Substitutions in an antibody Fv directed at a Streptomyces carrier domain-containing protein

A glutamate on one helix of the target lay within reach of both chains of the starting antibody, and each chain formed a hydrogen bond to it. The target was a carrier domain-containing protein from Streptomyces, possibly represented here by a single domain. All structures and binding effects described below were computed, and none was measured.

Target sequence: MDAEREARIAEVAVKARPLWAEHRDSGVLQEFLKEIGCDSVDAVMVTRQVVKCSLGEAQEMFLTAPCRATELAAHNALMDALERSQGAT

Starting Fv: VH: EVQLVESGGGLVQPGGSLRLSCAASGFTLDKYYIHWVRQAPGKGLEWVAKILPEYGLKYYADSVKGRFTISADTSKNTAYLQMNSLRAEDTAVYYCSRSEFGPYSSILKYWGQGTLVTVSS VL: DIQMTQSPSSLSASVGDRVTITCRASQDIGDNLAWYQQKPGKAPKLLIYSADTLQSGVPSRFSGSRSGTDFTLTISSLQPEDFATYYCQQTINAPPSTFGQGTKVEIK

The predicted pose of the binder on its target:
């Protein structure tokens, strides 16, 4: 992870931390991150820092948020494709 | 009452395939993780895979990635484990189990009675 | 992966004895640890979750505790029905979920 991305994640986390503290709601947090334009990687990394959870937990919170239905569909399509290619010999 | 019933176990040769089923009753499986956990004869428990059917999220142990596929059919209230390229070390009793969604997603309160898979020449 | 190491691998004890089983996590998992009991030919049964919370219906002679990455299951007064194998499991929500190798408790 380069220094520019790391700095951006830290800056967004500062803004997101009060929102998480007030609401403790994944949907609210993910909506905020989407509204300010975080990509999937930035949103997951900010979620991990703010919520103080594992990377897997952060990804689950991101993918299961109502505002991220498109990203969930893309993730599942990719995972399905990878399963097909791993099964092909 | 929550019940899980595994089926589909049997004897298969190395390199073969087998599909296990986990039929759920007393709840709709959509919003719960369904896990597969296996136990080789005389050995300990090994987590294999889990699925959260409502969201299609799937996870696998490294030992089975690329060979096993977990799935669910919510209309039949049933989860499946498709096992391909079977090896002798896959011989085990396979249990399905249910956990909650979220922070307690690995706590396995409900278990089936298991189905035996034997991989042998 | 988070590795869980149980000790001892087996033990023999008399009815009424205090039995202690330990489980060590390879990294910090907080209180995210469960204990299971398994009798021969049966599925595992959840005893304790969150390191020290007793599952409903489990006798009070069972207890759990944590010190750092070391976790302990204690049976305060062993009963004949406690002959079983015990497993710890890390329950942090990150794959893979892993179990200790088990501790077999035999009644003398």
């Amino acid at each position: 992870m380069d220094a520019e991305r790391e700095a951006r994640i830290a800056e967004v986390a500062v803004k997101a931390r009060p929102l998480w503290a007030e609401h403790r709601d994944s949907g609210v947090l993910q909506e905020f991150l989407k509204e300010i334009g975080c990509d999937s990687v930035d949103a997951v990394m900010v979620t991990r820092q703010v919520v103080k959870c594992s990377l897997g937990e952060a990804q689950e919170m991101f993918l299961t948020a109502p505002c991220r239905a498109t990203e969930l569909a893309a993730h599942n399509a990719l995972m399905d494709a990878l399963e097909r290619s791993q099964g092909a010999t | 009452e929550v019940q899980l019933v595994e089926s589909g176990g049997g004897l298969v040769q190395p390199g073969g395939s087998l599909r296990l089923s986990c039929a759920a009753s007393g709840f709709t499986l959509d919003k719960y993780y369904i896990h597969w956990v296996r136990q080789a004869p005389g050995k300990g428990l090994e987590w294999v895979a889990k699925i959260l059917p409502e969201y299609g999220l799937k996870y696998y142990a490294d030992s089975v990635k690329g060979r096993f596929t977990i799935s669910a059919d919510t209309s039949k209230n049933t989860a499946y484990l498709q096992m391909n390229s079977l090896r002798a070390e896959d011989t085990a009793v396979y249990y399905c189990s249910r956990s909650e969604f979220g922070p307690y997603s690995s706590i396995l309160k409900y278990w089936g009675q298991g189905t035996l898979v034997t991989v042998s020449s | 992966d988070i590795q869980m190491t149980q000790s001892p691998s087996s033990l023999s004890a008399s009815v009424g004895d205090r039995v202690t089983i330990t489980c060590r996590a390879s990294q910090d998992i907080g209180d995210n640890l469960a204990w299971y009991q398994q009798k021969p030919g049966k599925a595992p049964k959840l005893l304790i979750y969150s390191a020290d919370t007793l599952q409903s219906g489990v006798p009070s002679r069972f207890s759990g505790s944590r010190s750092g990455t070391d976790f302990t299951l204690t049976i305060s007064s062993l009963q004949p029905e406690d002959f079983a194998t015990y497993y710890c499991q890390q329950t942090i929500n990150a794959p893979p979920s892993t179990f200790g190798q088990g501790t077999k408790v035999e009644i003398k």

Numbering runs sequentially along each chain. Antibody residues are marked heavy or light, and all others belong to the target. Each step was built on the running best and compared with it.

Step 1. Heavy p.Tyr55Leu + heavy p.Phe101His changed a CDR-H2 tyrosine that packed against target Thr64 and Leu72 and bonded to Asn76 through its backbone, and a CDR-H3 phenylalanine that grazed Glu60. The pair was predicted to strongly disfavor complex formation and was dropped. The variant could not be placed reliably on the target, so no contacts were available to explain the loss.

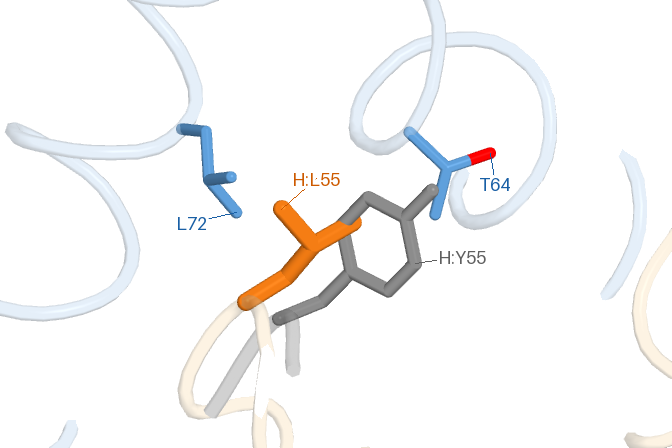
Heavy p.Tyr55Leu near target Thr64 and Leu72, with the old side chain in gray, the new one in orange and target residues in blue. The close-ups each come from a single predicted structure, whose polar contacts are dashed; a bond that most other predictions lack is treated as absent in the text.

Step 2. Heavy p.Tyr33Asn + heavy p.Tyr104Glu replaced a CDR-H1 tyrosine hydrogen-bonded to target Glu60 and a CDR-H3 tyrosine with no stable contact. The variant's predicted hold was firmer, and it became the running best. Heavy Asn33 kept the bond, while heavy Glu104 only brushed Glu57. The antibody shifted: heavy Lys50 formed a salt bridge with Glu60, heavy Leu52 packed against the same residue, and heavy Pro103 met Met61, although heavy Lys58 lost its bridge to Asp80. Removing bulky rings may have allowed a closer fit.

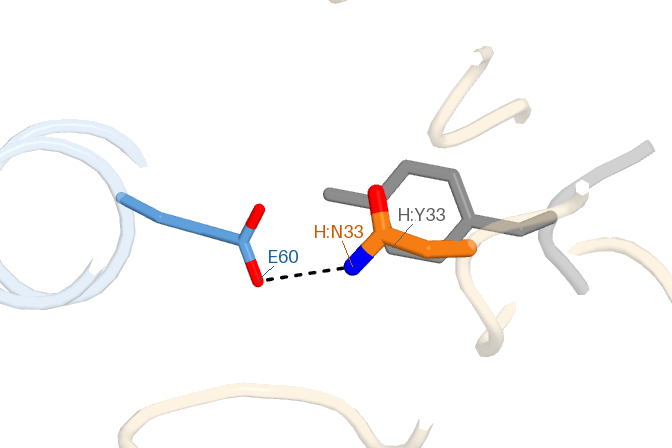
Heavy p.Tyr33Asn beside target Glu60.

Step 3. Light p.Ile92Glu altered a CDR-L3 residue that had only skimmed target Ser54, Leu55 and Gly56. It conferred improved binding in the model and was carried forward. Light Glu92 formed a salt bridge with Arg48 and a backbone-to-backbone hydrogen bond with Leu55, and heavy Leu57 gained packing on His75. The carboxylate probably helped by pairing with a positive charge that isoleucine could not use.

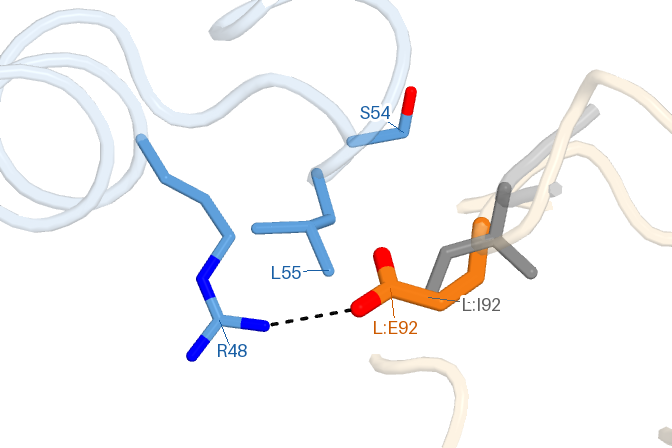
Light p.Ile92Glu with target Arg48, Ser54 and Leu55.

Step 4. Heavy p.Ser106Asp + light p.Asn32Ser changed a CDR-H3 serine that packed against target Glu57 and bonded to it through its backbone, and a CDR-L1 asparagine resting on Ser54. With these substitutions, the antibody was predicted to bind far less tightly, and they were discarded. Neither new residue held a stable contact, though the heavy Glu104 backbone now bonded to Glu57. The aspartate may have been repelled by Glu57, and the serine may have been too short to reach Ser54.

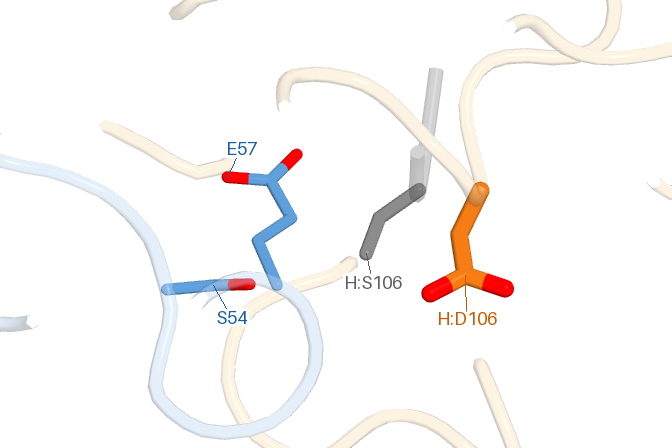
Heavy p.Ser106Asp with target Ser54 and Glu57.

Step 5. Heavy p.Ser105Asn replaced a CDR-H3 serine whose backbone bonded to target Glu57. Modeling suggested that affinity stayed about the same, and the running best stood. Heavy Asn105 bonded to Glu60 and the Gly56 backbone, and CDR-H2 gained contacts with Leu63 and His75. However, the heavy Lys50 salt bridge, the heavy Pro103 packing on Met61 and the heavy Ser106 bond to Glu57 disappeared, so gains and losses plausibly cancelled.

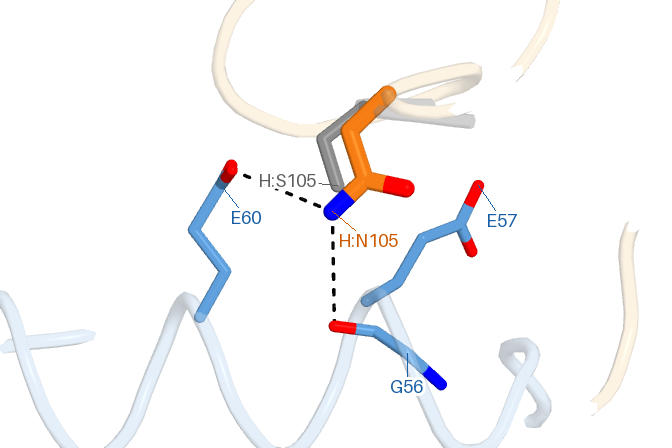
Heavy p.Ser105Asn with target Gly56, Glu57 and Glu60.

Step 6. Heavy p.Leu52Gln + heavy p.Gly102Asn changed two neighbors of target Glu60, a CDR-H2 leucine packed against it and a CDR-H3 glycine bonded to it through the backbone. The computed outcome was negative for binding, and the pair was not kept. Heavy Gln52 made no lasting contact, and heavy Asn102 only grazed Glu57, Glu60 and Met61. Heavy Asn33 and Ser106 also lost their hydrogen bonds. A side chain at heavy 102 may have crowded the loop, but its effect was not separated from losing the leucine.

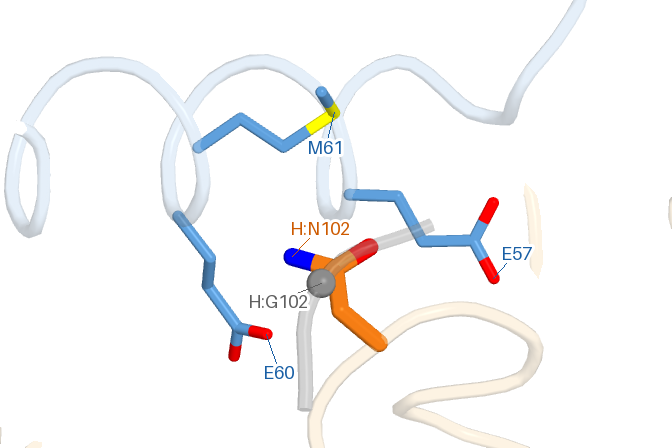
Heavy p.Gly102Asn with target Glu57, Glu60 and Met61.

Step 7. Heavy p.Lys58Arg + light p.Gly30Tyr replaced a CDR-H2 lysine salt-bridged to target Glu83 and a CDR-L1 glycine without a stable contact. The pair was predicted to favor complex formation and entered the running best. Heavy Arg58 bridged both Asp80 and Glu83, packed on Met79 and bonded to His75 through its backbone. Light Tyr30 lay against Arg48, and heavy Tyr59 and Tyr60 added packing on His75 and Met79, respectively. The broad guanidinium group and the added ring could each have contributed.

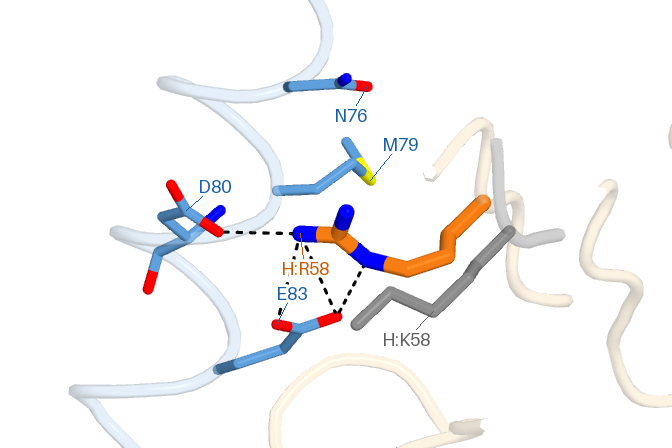
Heavy p.Lys58Arg with target Asn76, Met79, Asp80 and Glu83.

Step 8. Heavy p.Tyr55Arg + heavy p.Arg58Lys changed the tyrosine contacting target Thr64, Leu72 and Asn76, and the arginine contacting His75, Met79, Asp80 and Glu83. The modeled hold was looser than that of the running best, which remained. Heavy Arg55 kept the packing and bonded to the Thr64 backbone, but lost the bond to Asn76. Heavy Lys58 still bridged both acids but no longer packed on Met79. Charge alone may therefore not suffice at heavy 58, although the substitution at heavy 55 could equally have been responsible.

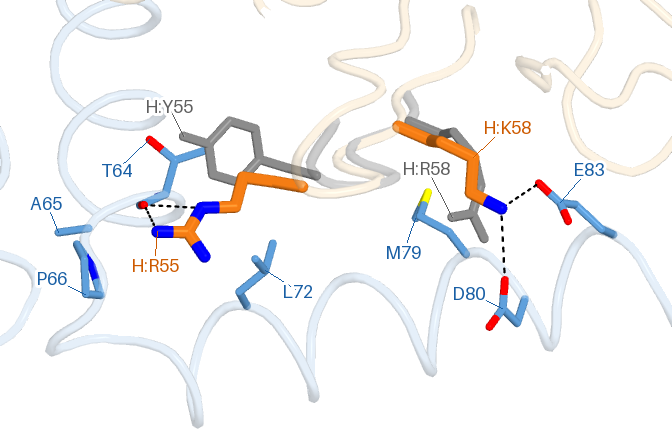
Heavy p.Tyr55Arg + heavy p.Arg58Lys with target Thr64, Leu72, Met79, Asp80 and Glu83.

Step 9. Heavy p.Pro103Glu replaced a CDR-H3 proline packed against target Val51 and Met61. It conferred essentially no change in predicted binding and was not adopted. Heavy Glu103 stayed on Val51 and formed a salt bridge with Arg24, but left Met61. The new charge pair apparently did no more than offset the lost nonpolar contact.

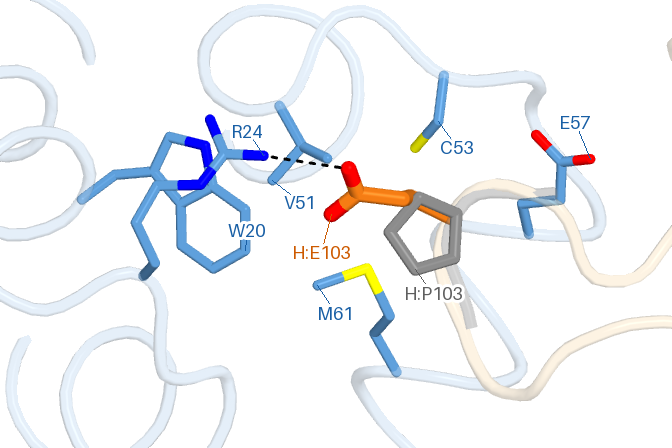
Heavy p.Pro103Glu with target Arg24, Val51 and Met61.

Step 10. Heavy p.Arg58Ala shortened the side chain that lay on target Met79 and bridged Asp80 and Glu83. With alanine, the antibody appeared in the model to bind less tightly, and arginine was retained. Heavy Ala58 had no stable contact, and the nearby framework residue heavy Tyr60 lost its Met79 packing and Glu83 hydrogen bond. Made alone, this substitution suggested that the arginine both gripped the helix and steadied its neighbors.

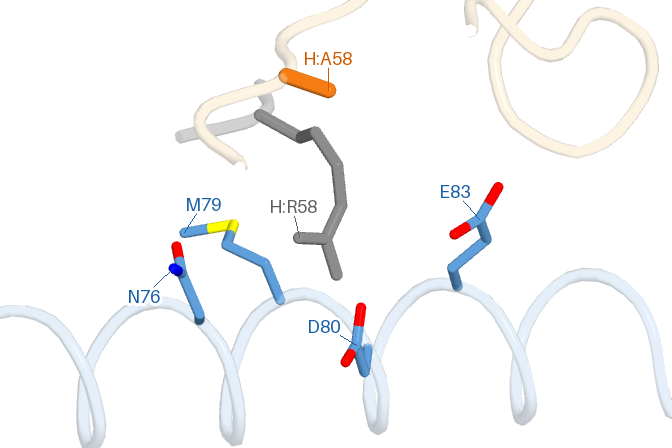
Heavy p.Arg58Ala with target Asn76, Met79, Asp80 and Glu83.

Step 11. Light p.Glu92Asp changed the glutamate that bridged target Arg48, paired its backbone with Leu55 and Gly56, and bonded through its side chain to the Leu55 backbone. Modeling suggested that the antibody lost affinity, so glutamate stayed. Light Asp92 preserved the salt bridge and backbone pairing but not the side-chain bond to Leu55. Being one methylene shorter, it probably could not serve both partners at once.

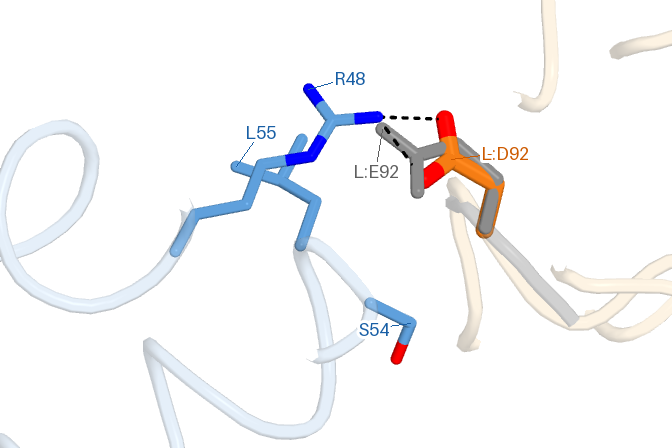
Light p.Glu92Asp with target Arg48, Ser54 and Leu55.

Step 12. Heavy p.Arg58His + heavy p.Ser106Asn replaced the arginine bridging target Asp80 and Glu83 and the serine held against Glu57. The computed result was negative for binding, and the running best was unchanged. Heavy His58 packed on and bonded to Glu83 without forming a salt bridge, while heavy Asn106 scarcely met Glu57. Neighboring packing on His75 and Met79 also vanished. A shorter, mostly neutral histidine was probably a poor substitute for arginine, though both sites lost contacts.

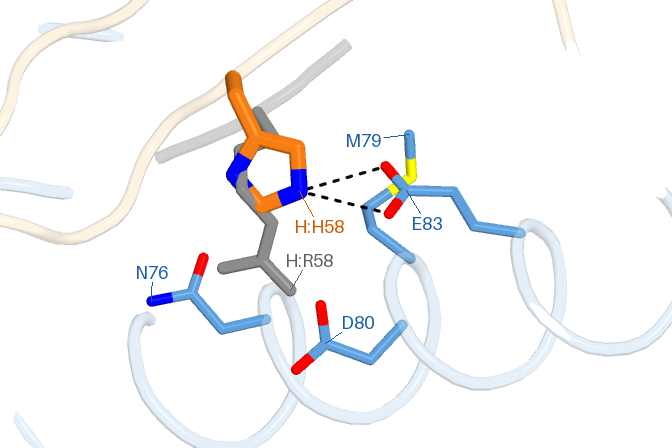
Heavy p.Arg58His with target Asn76, Met79, Asp80 and Glu83.

Step 13. Heavy p.Leu52Glu + heavy p.Arg58Val changed the leucine packed on target Glu60 and the arginine spanning Met79, Asp80 and Glu83. The pair was predicted to disfavor complex formation by a wide margin and was set aside. Heavy Glu52 only grazed Glu60, heavy Val58 only grazed Glu83, and surrounding packing on His75 and Met79 was lost. Placing an acid beside Glu60 plausibly compounded the loss of the salt bridges.

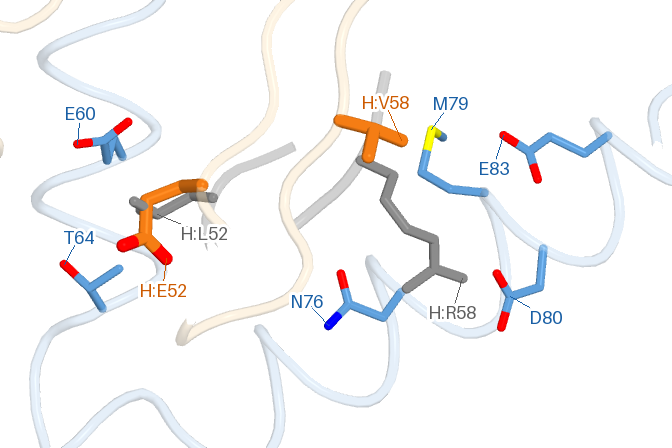
Heavy p.Leu52Glu + heavy p.Arg58Val with target Glu60, Met79, Asp80 and Glu83.

Step 14. Heavy p.Tyr55Leu + light p.Asn93Ile replaced the tyrosine on target Thr64 and Leu72 and a CDR-L3 asparagine that by now only brushed Leu55. The predicted hold was neither clearly firmer nor looser, and neither substitution was kept. Heavy Leu55 reproduced the tyrosine's contacts, including the backbone bond to Asn76, and light Ile93 remained peripheral. An aromatic ring thus seemed dispensable at heavy 55. This cast suspicion on heavy p.Phe101His in step 1, although the background had since changed.

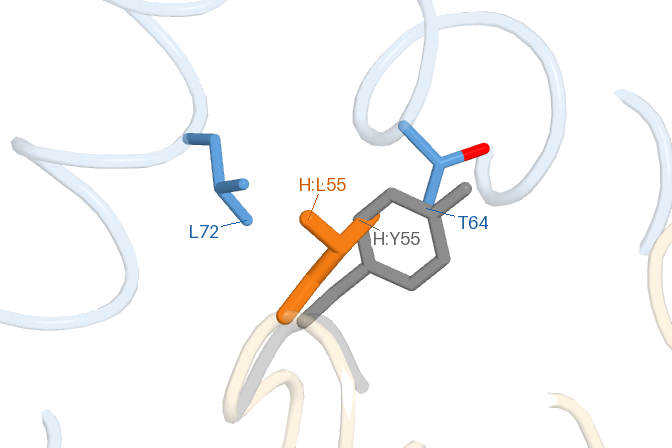
Heavy p.Tyr55Leu with target Thr64 and Leu72.

Step 15. Heavy p.Ser106Gly + light p.Glu92Asp changed the serine on target Glu57 and the glutamate engaging Arg48, Leu55 and Gly56. Together they conferred diminished binding in the model and were not carried forward. Heavy Gly106 made only a glancing contact with Glu57, while light Asp92 kept the Arg48 bridge but lost the side-chain bond to Leu55 and the pairing with Gly56. Aspartate alone had been unfavorable in step 11, so the glycine's share was uncertain.

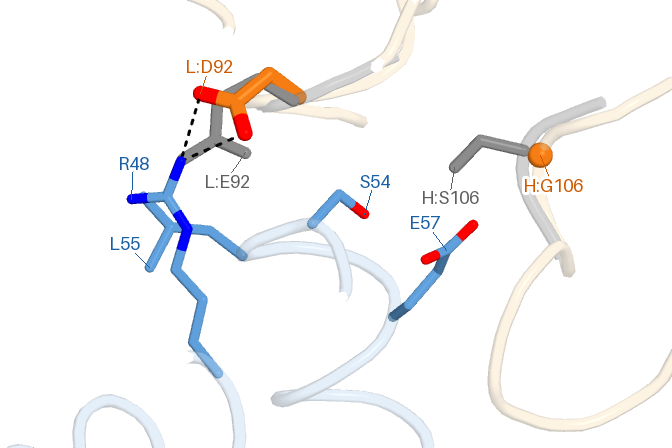
Heavy p.Ser106Gly + light p.Glu92Asp with target Arg48, Ser54, Leu55 and Glu57.

Step 16. Heavy p.Arg58Asp reversed the charge of the residue bridging target Asp80 and Glu83. With this substitution, the antibody was expected to bind less tightly, and the running best stood. Heavy Asp58 made no stable contact, and heavy Tyr59 and Tyr60 lost packing along the helix. Repulsion was possible, but the similar outcome with alanine suggested that losing the arginine was explanation enough.

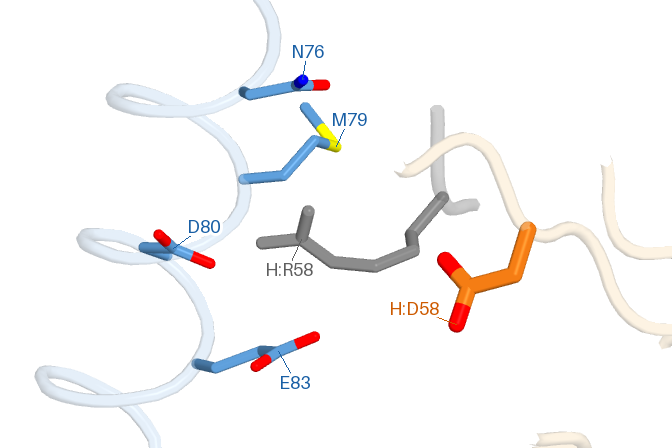
Heavy p.Arg58Asp with target Asn76, Met79, Asp80 and Glu83.

Step 17. Heavy p.Glu104Lys reversed the charge of a CDR-H3 residue that lightly touched target Glu57. Modeling suggested that the antibody retained its affinity, and the substitution was not adopted. Heavy Lys104 was just as peripheral, while heavy Ser105 gained a bond to Glu60. Charge seemed to matter little here, making the acid itself an unlikely source of the gain in step 2.

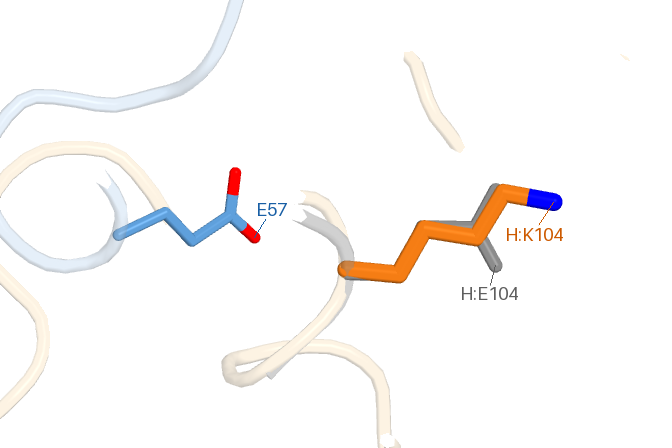
Heavy p.Glu104Lys beside target Glu57.

Step 18. Heavy p.Ser105Arg + light p.Glu92Thr replaced the serine whose backbone bonded to target Glu57 and the glutamate anchored at Arg48, Leu55 and Gly56. The computed outcome was strongly negative for binding, and the pair was discarded. The antibody shifted, and heavy Arg105 bridged Glu60, but light Thr92 lost the anchoring contacts and merely brushed Glu57. Heavy Asn33 released Glu60, and heavy Arg58 released His75 and Met79. The missing acid, the bulky arginine or both may have unseated the interface.

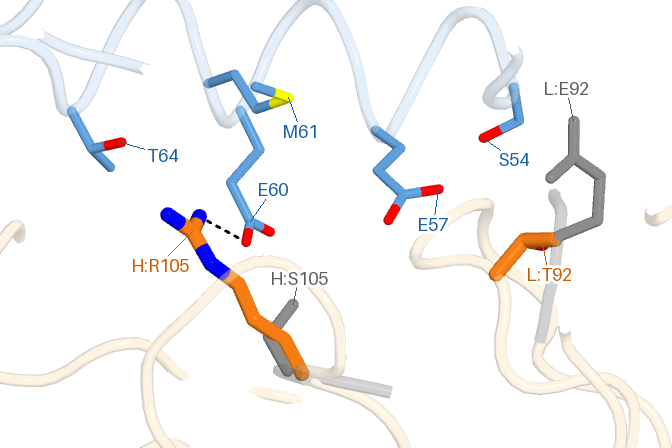
Heavy p.Ser105Arg + light p.Glu92Thr with target Ser54, Glu57, Glu60 and Met61, the old binder superposed on the new pose.

The best design overall came from step 7 and carried heavy p.Tyr33Asn + heavy p.Lys58Arg + heavy p.Tyr104Glu + light p.Gly30Tyr + light p.Ile92Glu. Its interface was modeled with confidence, and it was predicted to bind far better than the starting antibody.

Final Fv: VH: EVQLVESGGGLVQPGGSLRLSCAASGFTLDKYNIHWVRQAPGKGLEWVAKILPEYGLRYYADSVKGRFTISADTSKNTAYLQMNSLRAEDTAVYYCSRSEFGPESSILKYWGQGTLVTVSS VL: DIQMTQSPSSLSASVGDRVTITCRASQDIYDNLAWYQQKPGKAPKLLIYSADTLQSGVPSRFSGSRSGTDFTLTISSLQPEDFATYYCQQTENAPPSTFGQGTKVEIK

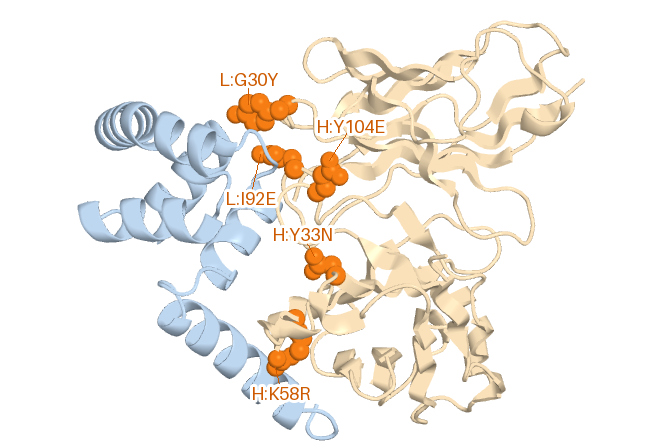
The whole final complex, with the target in pale blue, the binder in pale orange and side chains that differ from the start as orange spheres.

The predictions favored a binder with complementary charges at both ends of the site. Target Asp80 and Glu83 called for a long, positive side chain at heavy 58, best an arginine that also covered Met79. Target Arg48 and the Leu55 backbone called for glutamate at light 92, where even aspartate fell short. Between them, the favored design surrounded Glu60 with heavy Asn33, Lys50, Leu52 and the Gly102 backbone, and held Glu57 through heavy Ser105 and Ser106. Target Thr64 and Leu72 accepted a hydrophobic residue at heavy 55, either tyrosine or leucine, while heavy 103, 104 and 105 each tolerated a substitution without benefit. The predictions argued against short or acidic residues at heavy 58 and, on evidence from paired substitutions only, against acids at heavy 52 or 106 and a side chain at heavy 102. New salt bridges brought no predicted gain when they came at the cost of established contacts.